User: The surface in question is one face of the translation elongation factor-like protein from Microgenomates group: strands and loops, with nonpolar, acidic and basic side chains close together. An antibody Fv covers it, mostly with its heavy chain.
Target sequence: MAKEGKKVGIVTHFYDKLGVGIIKLEGPLKKGDHLRFEGHSTNFDQVVSEMQFDHKDIDSGAKGKEVGIKLDDKVREGDKVYLV
Starting Fv, VH then VL, and the first reference: VH: QVQLVQSGAEVKKPGSSVKVSCKASGGTFSMAAYSWVRQAPGQGLEWMGWILPNNGDTNYAQKFQGRVIITADESSNTAYMELNSLKSEDTAVYYCAKDDFIIEDYPHDDIIGYLAIWGQGTMVTVSS VL: DIVLTQTPLSLPVSLGDQASISCRSSQSLLDSDGESFLHWYLQKPGQSPKLLIYKVSIRDSGVPDRFSGSGSGTDFTLKISRVEAEDLGVYFCSQTTGGGRSTFGAGTKLELK

Co-folded model of the target and the binder:
């Protein structure tokens, strides 16, 4: 079973047409990190493959930033994001 | 950063079609729209349309509606623009550009932003 | 469609001059949040256009601070405080607020006297 991960953020928006989730970071994140998304109707894992901030491609994001991440599945506002 | 590399120059006869490719490398492909913009010799820029590679949605400028087909292939990180029923006035350099969404305003999820990265251009010459 | 009118169409300068380029929109570009999606591009001779300024006043990465954008509603201005040789070319304004459809101004050619 997955170990209890460190919470790295909260989903603030999902752009369904783009497949992009906006995550308010509570800790650092980088490409290649493995994330778990959890919420009432949300439970899946994925690797960070594409990430943007301020409309630019980035390799890493810092605490306090809202970053856009290409997601494999849908998320909802308030879903929790864990680094696993 | 992403780079956009387009297919080579083409010479076409009136009434034919052309399909230009635009391959993205070194960055994200699926988190953006891709626009096509043309420039006739000595003239300004003319937006033709965009595609969202994630779901295949398109939006075409009214002038090109019915003649242009924009597609994308996520597996090859490539966008395509096909222009049908070519006329001499279609002679132009055709650019692809990465059109980042402006995501700061949540009620306007579909608003297209600005053309941040441009391809090198593809000259299409239409002559008899 | 929203029409963007640029003036002047040709702007002869000497190196070191200030330059000012106007872009006027046929409709207000102000959205409900008070933002305008009005952008500026520079096309140097023989090159693709390059993004210079987006959302009226925000310089793209690597753009020198001698470039500044301003305006609201229907009237927008690009200023160059001290023209350098690398600044020569054609400047285009563009907008994206018309339902996701882009339009461009006709361009302003910045050239040596």
What does this surface offer a binder?

Model: It offers a nonpolar strand patch (Tyr15, Val20, Ile22), acidic Glu50 and Asp57, basic Lys17 and Lys70, and His55 in a loop. Residues prefixed H: or L: are the binder's; unprefixed ones are the target's. Numbering runs sequentially along each chain. All structures and binding effects discussed here are computed predictions, not measurements.

User: Up, down or flat: how is the H:p.Ser30Ala/H:p.Tyr114Phe variant predicted to affect binding? H:Ser30, in CDR-H1, packs against Lys70, and H:Tyr114, in CDR-H3, only comes near His55.

Model: Flat, by prediction, so the reference stays as it is. H:Ala30 still rests on Lys70, H:Phe114 now packs against His55, and H:Ile103 gains contact with Ile22. Neither lost hydroxyl seems to matter much here.

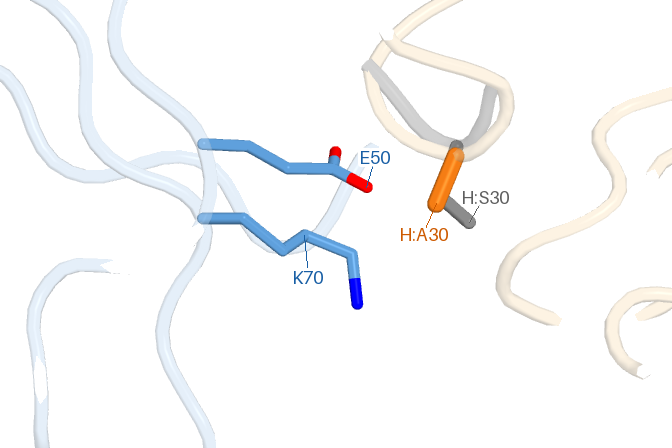
H:p.Ser30Ala near Glu50 and Lys70, with the old side chain gray, the new one orange and the target's residues blue. Throughout, dashed lines are the polar contacts of just the one model drawn; the text follows the consensus of the predictions, so the two can differ.

User: Could H:p.Phe101Leu/H:p.Tyr106His boost the binder's predicted affinity? Both sit in CDR-H3. H:Phe101 packs on Leu18 and its backbone hydrogen-bonds to His55; H:Tyr106 packs on His13.

Model: No, predicted binding likely stays level, and the reference is unchanged. H:Leu101 packs on Tyr15, Leu18 and Val20 but loses the His55 bond, while H:His106 holds no steady contact. H:Ser30 and H:Leu52 also let go of Lys70 and Lys17. Leucine is smaller than phenylalanine but still nonpolar, which may help offset those losses.

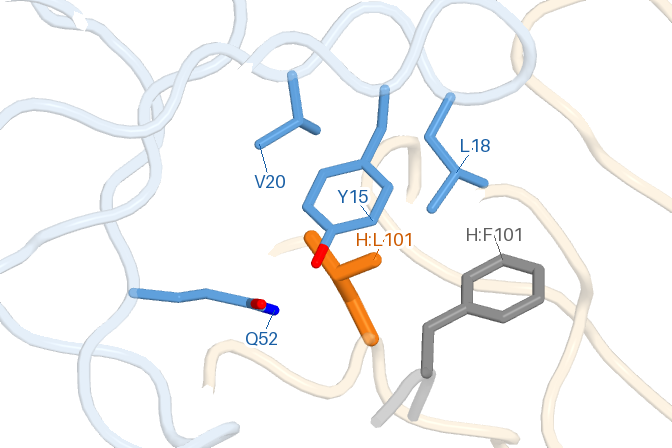
H:p.Phe101Leu near Tyr15, Leu18, Val20 and Gln52.

User: Does H:p.Thr28Leu/H:p.Ala32Pro/H:p.Ile103Arg render the binder less effective? In CDR-H1, H:Thr28 packs on Glu50 and Asp57, hydrogen-bonds to Gln52 and Asp57, and adds a backbone bond to Asp57; H:Ala32 is merely close to Leu18. In CDR-H3, H:Ile103 packs on Tyr15 and bonds to it through its backbone.

Model: Yes, less effective, by prediction; the reference stands. The model can't place the new side chains reliably, so there are no new contacts to read. Leucine's side chain cannot hydrogen-bond as threonine's can, which may contribute, but the three substitutions can't be separated.

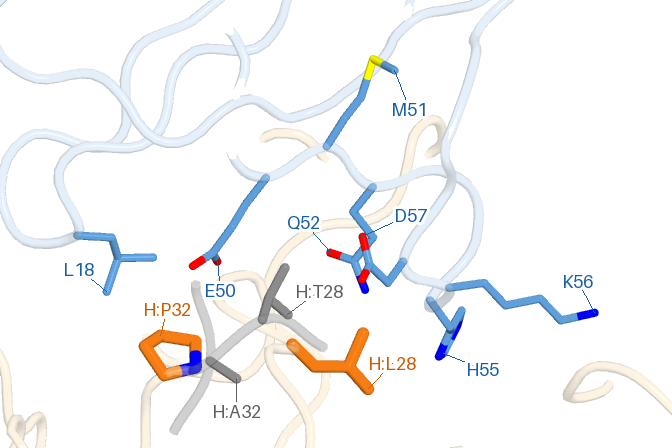
H:p.Thr28Leu and H:p.Ala32Pro near Leu18, Glu50, Met51, Gln52, His55, Lys56 and Asp57.

User: Is the H:p.Thr28Lys/L:p.Tyr54Asp variant predicted to strengthen or weaken binding? H:Thr28 has the same polar contacts as before, and L:Tyr54, a light-chain framework residue, has no steady contact with the target.

Model: It is predicted to weaken it, so neither substitution is kept. Neither new residue can be positioned with confidence. A lysine might be expected to suit acidic Glu50 and Asp57, so simple charge matching doesn't account for the result, and the cause stays open.

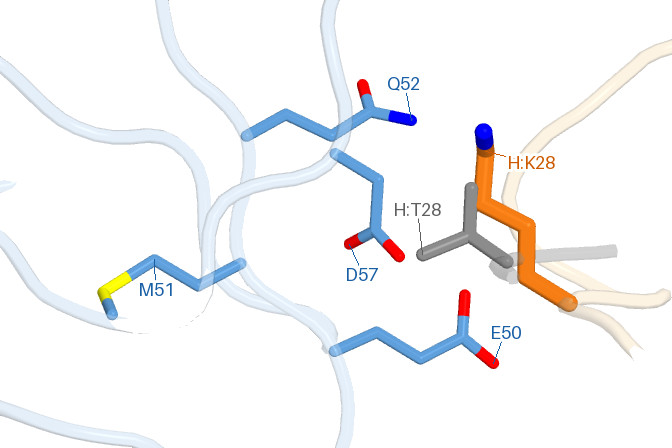
H:p.Thr28Lys near Glu50, Met51, Gln52 and Asp57.

User: Up, down or flat for H:p.Ile102Asp/H:p.Ile103Leu, side by side in CDR-H3? H:Ile102 only approaches His55, while H:Ile103 packs on Tyr15 and makes a backbone hydrogen bond to it.

Model: Up, by prediction, and the pair becomes part of the reference. H:Asp102 takes over the backbone bond to Tyr15, and H:Leu103 packs on Ile22, Phe53 and Val67. H:Asp100 gains hydrogen bonds to Gln52 and His55, and H:Tyr106 reaches Ile22, though H:Thr28 gives up contacts with Glu50 and Asp57. A nonpolar leucine among nonpolar neighbors is a plausible source of the gain, but the pair is only tried together.

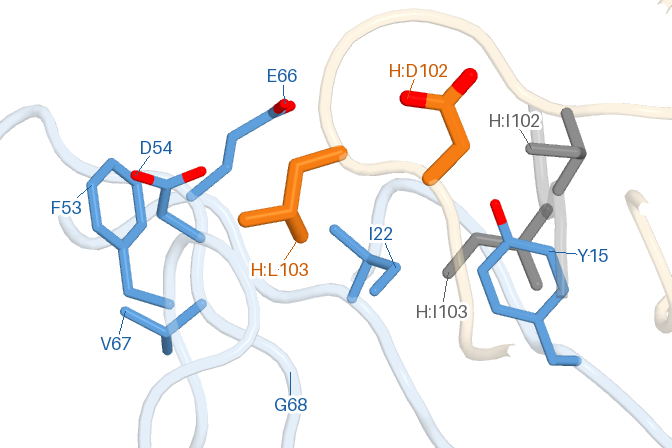
H:p.Ile102Asp and H:p.Ile103Leu, with the old binder laid onto the new pose, near Tyr15, Ile22, Phe53, Asp54, Glu66, Val67 and Gly68.

User: Could H:p.Met31Ser/H:p.Leu103Lys boost affinity further? In the new reference, H:Met31 of CDR-H1 packs on Val20, Glu50, Gly68, Ile69 and Lys70, and H:Leu103 on Ile22, Phe53 and Val67.

Model: No, the variant is predicted to bind far more weakly, and the reference keeps both original residues. The model gives no dependable position for either replacement. Both swap a nonpolar side chain for a polar or charged one, which probably suits these neighbors poorly; the share owed to each is unknown.

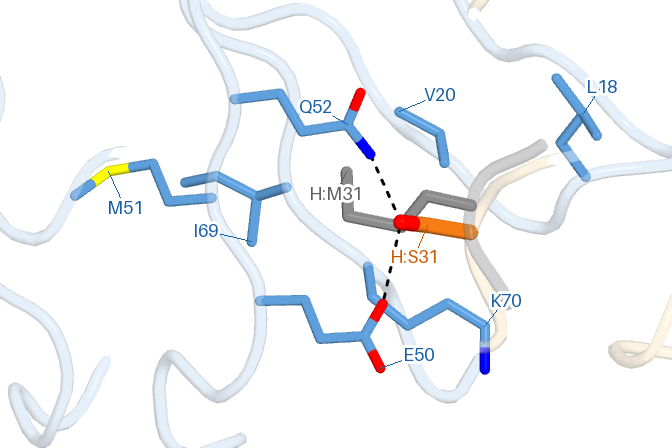
H:p.Met31Ser near Leu18, Val20, Glu50, Met51, Gln52, Ile69 and Lys70.

User: Does H:p.Ser30His make the binder less effective? H:Ser30 now makes a backbone hydrogen bond to Lys70.

Model: No, more effective, by prediction, and H:His30 joins the reference. It hydrogen-bonds to Glu50 through both backbone and side chain and packs on Glu50 and Lys70, while H:Asn54 also comes to pack on Lys70. As the only substitution, it can take the credit: histidine is larger than serine and can likely pair its polar ring with an acidic neighbor.

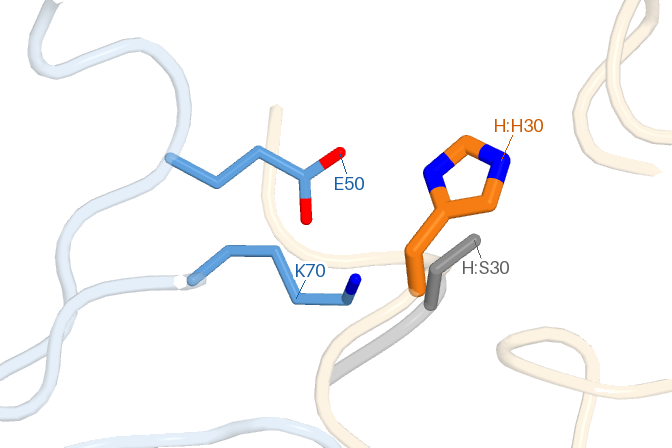
H:p.Ser30His near Glu50 and Lys70.

User: Is H:p.Asp100Gln/H:p.Tyr106Trp predicted to strengthen or weaken binding? Both are in CDR-H3. H:Asp100 hydrogen-bonds to Gln52 and His55 and packs on His55; H:Tyr106 hydrogen-bonds to Thr12 and packs on Thr12, His13 and Ile22.

Model: It is predicted to weaken it severely, so the reference is unchanged. The pose shifts: H:Gln100 bonds only to the backbone of His55, and H:Trp106 packs only on Tyr15. H:Thr28 regains Glu50 and Asp57, but H:Lys98 loses Gln52 and H:Phe101 loses Tyr15 and Val20. Tryptophan is bulkier and lacks tyrosine's hydroxyl, which may be part of the cost.

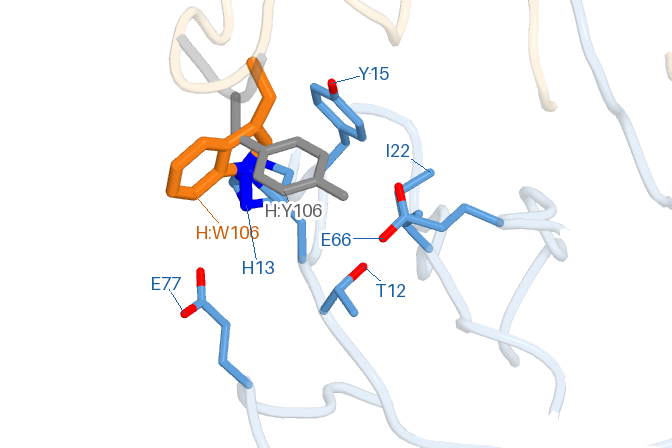
H:p.Tyr106Trp near Thr12, His13, Tyr15, Ile22, Glu66 and Glu77.

User: Up, down or flat for H:p.Asp100Gln/L:p.Ser36Thr? H:Asp100 has the contacts just described; L:Ser36, in CDR-L1, has no steady one.

Model: Down, by a large predicted margin; neither is carried forward. H:Gln100 bonds to the backbone of His55 and packs on that residue, and L:Thr36 still touches nothing steadily. H:Thr28 again gains Glu50 and Asp57, while H:Lys98 loses Gln52 and H:Phe101 loses Tyr15 and Val20. With contacts both won and lost, they don't explain so large a drop.

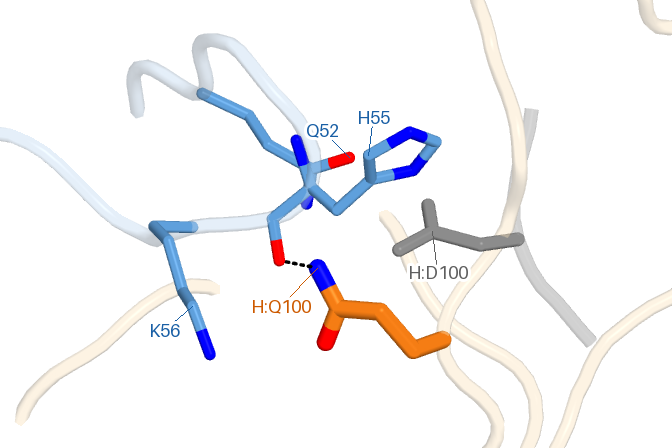
H:p.Asp100Gln near Gln52, His55 and Lys56.

User: Could H:p.Asp57Glu/H:p.Phe101Pro boost affinity? H:Asp57, in CDR-H2, has no steady contact, while H:Phe101 packs on Tyr15, Leu18, Val20, Ile22, Gln52 and Gly68.

Model: No, the prediction is for weaker binding, so the reference stays. H:Glu57 forms a salt bridge with Lys17, but H:Pro101 keeps only Leu18. H:Thr28 and H:Phe29 gain hydrogen bonds to Asp57 and Glu50, and H:Asp102 packs on His55; H:Lys98 and H:Asp100 lose their bonds to Gln52, and H:Asp100 its packing on His55. In this pairing, the contact given up by the smaller proline may outweigh the new salt bridge.

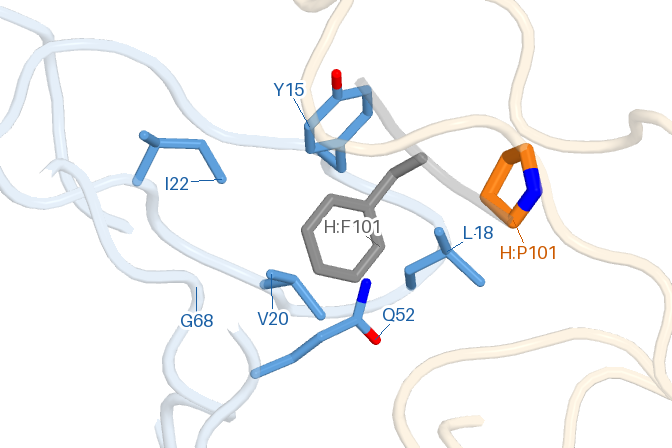
H:p.Phe101Pro near Tyr15, Leu18, Val20, Ile22, Gln52 and Gly68.

User: Does H:p.Asp100Leu/H:p.Phe101Pro/H:p.Tyr106Arg render the binder less effective? The three old residues touch what they did before: Gln52 and His55 for H:Asp100, the broad nonpolar patch for H:Phe101, and Thr12, His13 and Ile22 for H:Tyr106.

Model: Yes, far less effective, by prediction, and none is kept. H:Leu100 packs on His55 without hydrogen bonds, and H:Pro101 again keeps only Leu18. H:Arg106 holds the Thr12 bond and adds a salt bridge with Glu66. H:Leu103 trades Phe53 and Val67 for Tyr15 and Gln52. Leucine's inability to hydrogen-bond through its side chain may hurt, but the blame can't be divided.

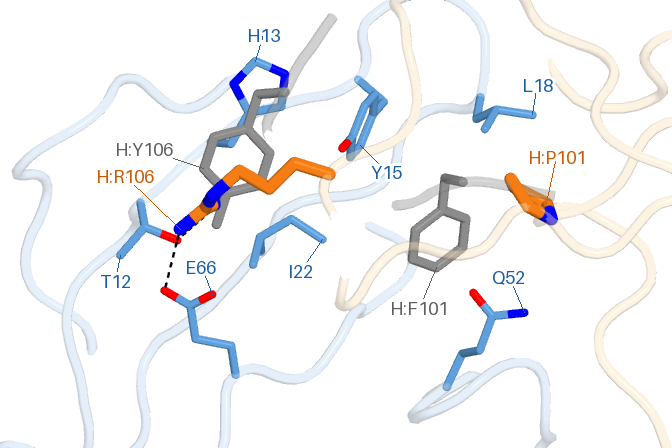
H:p.Phe101Pro and H:p.Tyr106Arg near Thr12, His13, Tyr15, Leu18, Ile22, Gln52 and Glu66.

User: Is H:p.His30Asp/H:p.Met31Lys/H:p.Asp110Tyr predicted to strengthen or weaken binding? H:His30 bonds to Glu50, and H:Met31 packs across Val20, Glu50, Met51, Gln52, Gly68, Ile69 and Lys70. In CDR-H3, H:Asp110 packs on Tyr15, Lys17 and Leu18, and its side chain hydrogen-bonds to the backbone of Asp16, Lys17 and Leu18.

Model: It is predicted to weaken it drastically; the reference retains all three residues. None of the replacements has a trustworthy modelled position. An aspartate beside acidic Glu50 would likely add repulsion, though the three effects can't be told apart.

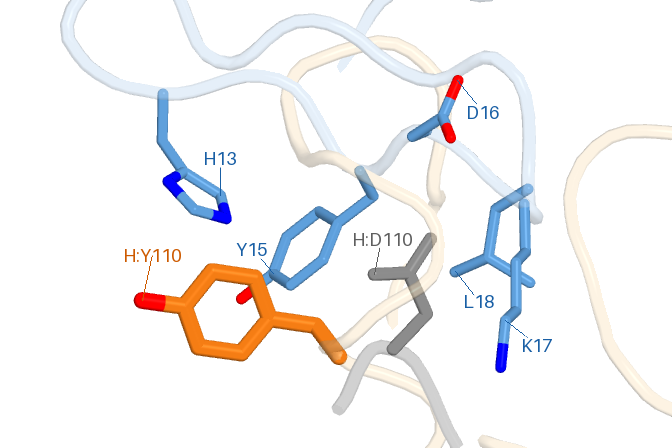
H:p.Asp110Tyr, laid onto the earlier design's pose, near His13, Tyr15, Asp16, Lys17 and Leu18.

User: Up, down or flat for H:p.Glu104Asp? This CDR-H3 residue sits near Glu66 with little real contact.

Model: Down, by prediction, so H:Glu104 stays. H:Asp104 has no steady contact, H:Leu103 loses Val67, and H:Thr28 gains a hydrogen bond to Gln52. The charge is the same, so the shorter side chain may be what matters, but these small contact changes explain the result only in part.

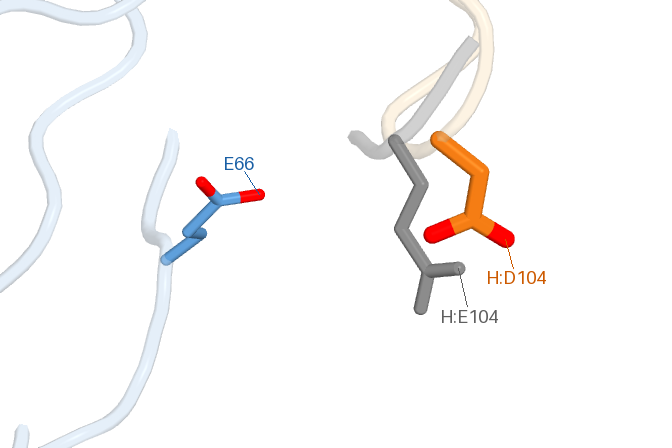
H:p.Glu104Asp near Glu66.

User: Could H:p.Tyr106Trp/H:p.Tyr114Trp boost affinity? H:Tyr106 still contacts Thr12, His13 and Ile22; H:Tyr114 now hydrogen-bonds to His55 and packs on it.

Model: No, predicted binding drops sharply, and the reference holds. H:Trp106 keeps only His13, and H:Trp114 packs on His55 without the hydrogen bond. H:Ile111 gains Leu18, but H:Asn54 loses its packing on Lys70, and H:Lys98 and H:Asp100 lose Gln52. The missing tyrosine hydroxyls are a likely factor, with no way to say which position costs more.

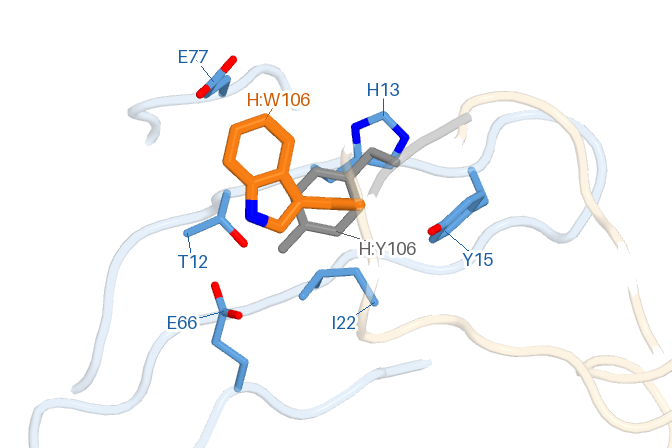
H:p.Tyr106Trp near Thr12, His13, Tyr15, Ile22, Glu66 and Glu77.

User: Does H:p.Asp100Gln/H:p.Phe101Pro/H:p.Tyr114Trp render the binder less effective? The old residues are H:Asp100 on Gln52 and His55, H:Phe101 on the nonpolar patch, and H:Tyr114 on His55.

Model: No, more effective, by prediction, and all three enter the reference. H:Gln100 hydrogen-bonds to Gln52 and packs on His55, H:Pro101 keeps Leu18, and H:Trp114 packs on His55. H:Thr28 regains Glu50 and Asp57, while H:Lys98 loses Gln52, H:Asp102 its backbone bond to Tyr15, and H:Leu103 its contact with Ile22. Tryptophan's broad aromatic surface may suit His55, but the gain belongs to the trio: glutamine and proline each appear in variants predicted to be weaker, with other partners.

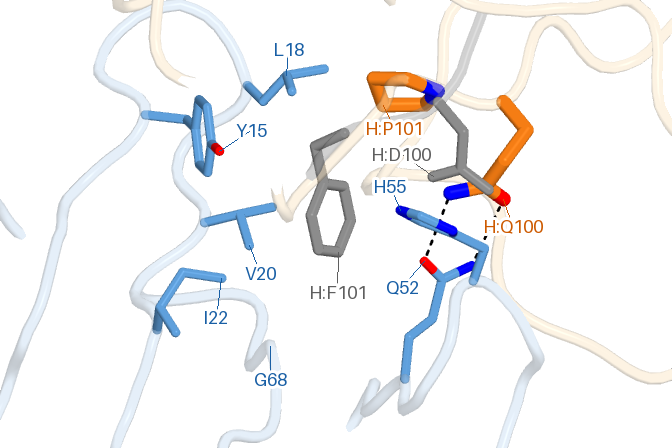
H:p.Asp100Gln and H:p.Phe101Pro near Tyr15, Leu18, Val20, Ile22, Gln52, His55 and Gly68.

User: Which design is best overall, then, and what separates it from the start?

Model: The last reference is the best, with predicted binding far stronger than the start's and a modelled interface of moderate confidence. It carries H:p.Ser30His/H:p.Asp100Gln/H:p.Phe101Pro/H:p.Ile102Asp/H:p.Ile103Leu/H:p.Tyr114Trp.
Final Fv, VH then VL: VH: QVQLVQSGAEVKKPGSSVKVSCKASGGTFHMAAYSWVRQAPGQGLEWMGWILPNNGDTNYAQKFQGRVIITADESSNTAYMELNSLKSEDTAVYYCAKDQPDLEDYPHDDIIGWLAIWGQGTMVTVSS VL: DIVLTQTPLSLPVSLGDQASISCRSSQSLLDSDGESFLHWYLQKPGQSPKLLIYKVSIRDSGVPDRFSGSGSGTDFTLKISRVEAEDLGVYFCSQTTGGGRSTFGAGTKLELK

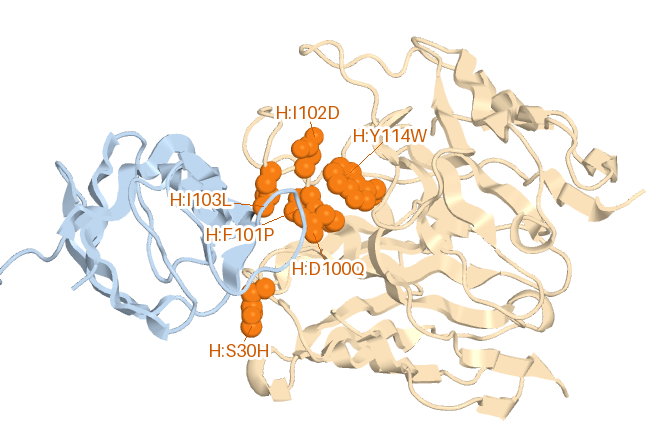
The whole final complex, with the target pale blue, the binder pale orange and the side chains that differ from the start as orange spheres.

User: What does this target want from a binder?

Model: The predictions favor a heavy chain that works through CDR-H1 and CDR-H3. At H:30, they favor a histidine that can bond to Glu50; aspartate there appears only in a trio predicted to be much weaker. H:31 seems to want a long nonpolar side chain such as methionine, since the variants with serine or lysine are predicted to bind far worse, though always alongside other substitutions. H:Thr28 suits Glu50 and Asp57, and both variants replacing it are predicted to be weaker, again in company.

In CDR-H3, a nonpolar leucine at H:103 looks better than a charged residue, with the same caution about partners. Tyrosine is the safest choice at H:106: both variants with tryptophan are predicted to be much weaker, as is the one with arginine, while histidine makes no clear predicted difference in the starting design. Glutamate at H:104 is favored over aspartate, on the evidence of a single substitution. H:Asp110, near Lys17, is best left alone until its replacement is tested by itself.

H:100, H:101 and H:114 depend on one another or on their partners, so glutamine, proline and tryptophan are best treated as a set. Salt bridges from H:Lys98 to Asp57 and from L:Asp60 to Lys56 are worth keeping. What to avoid is acidic side chains facing Glu50, charge within the nonpolar patch, and trust in one new contact: H:Glu57 and H:Arg106 each gain a salt bridge in variants that are still predicted to bind worse.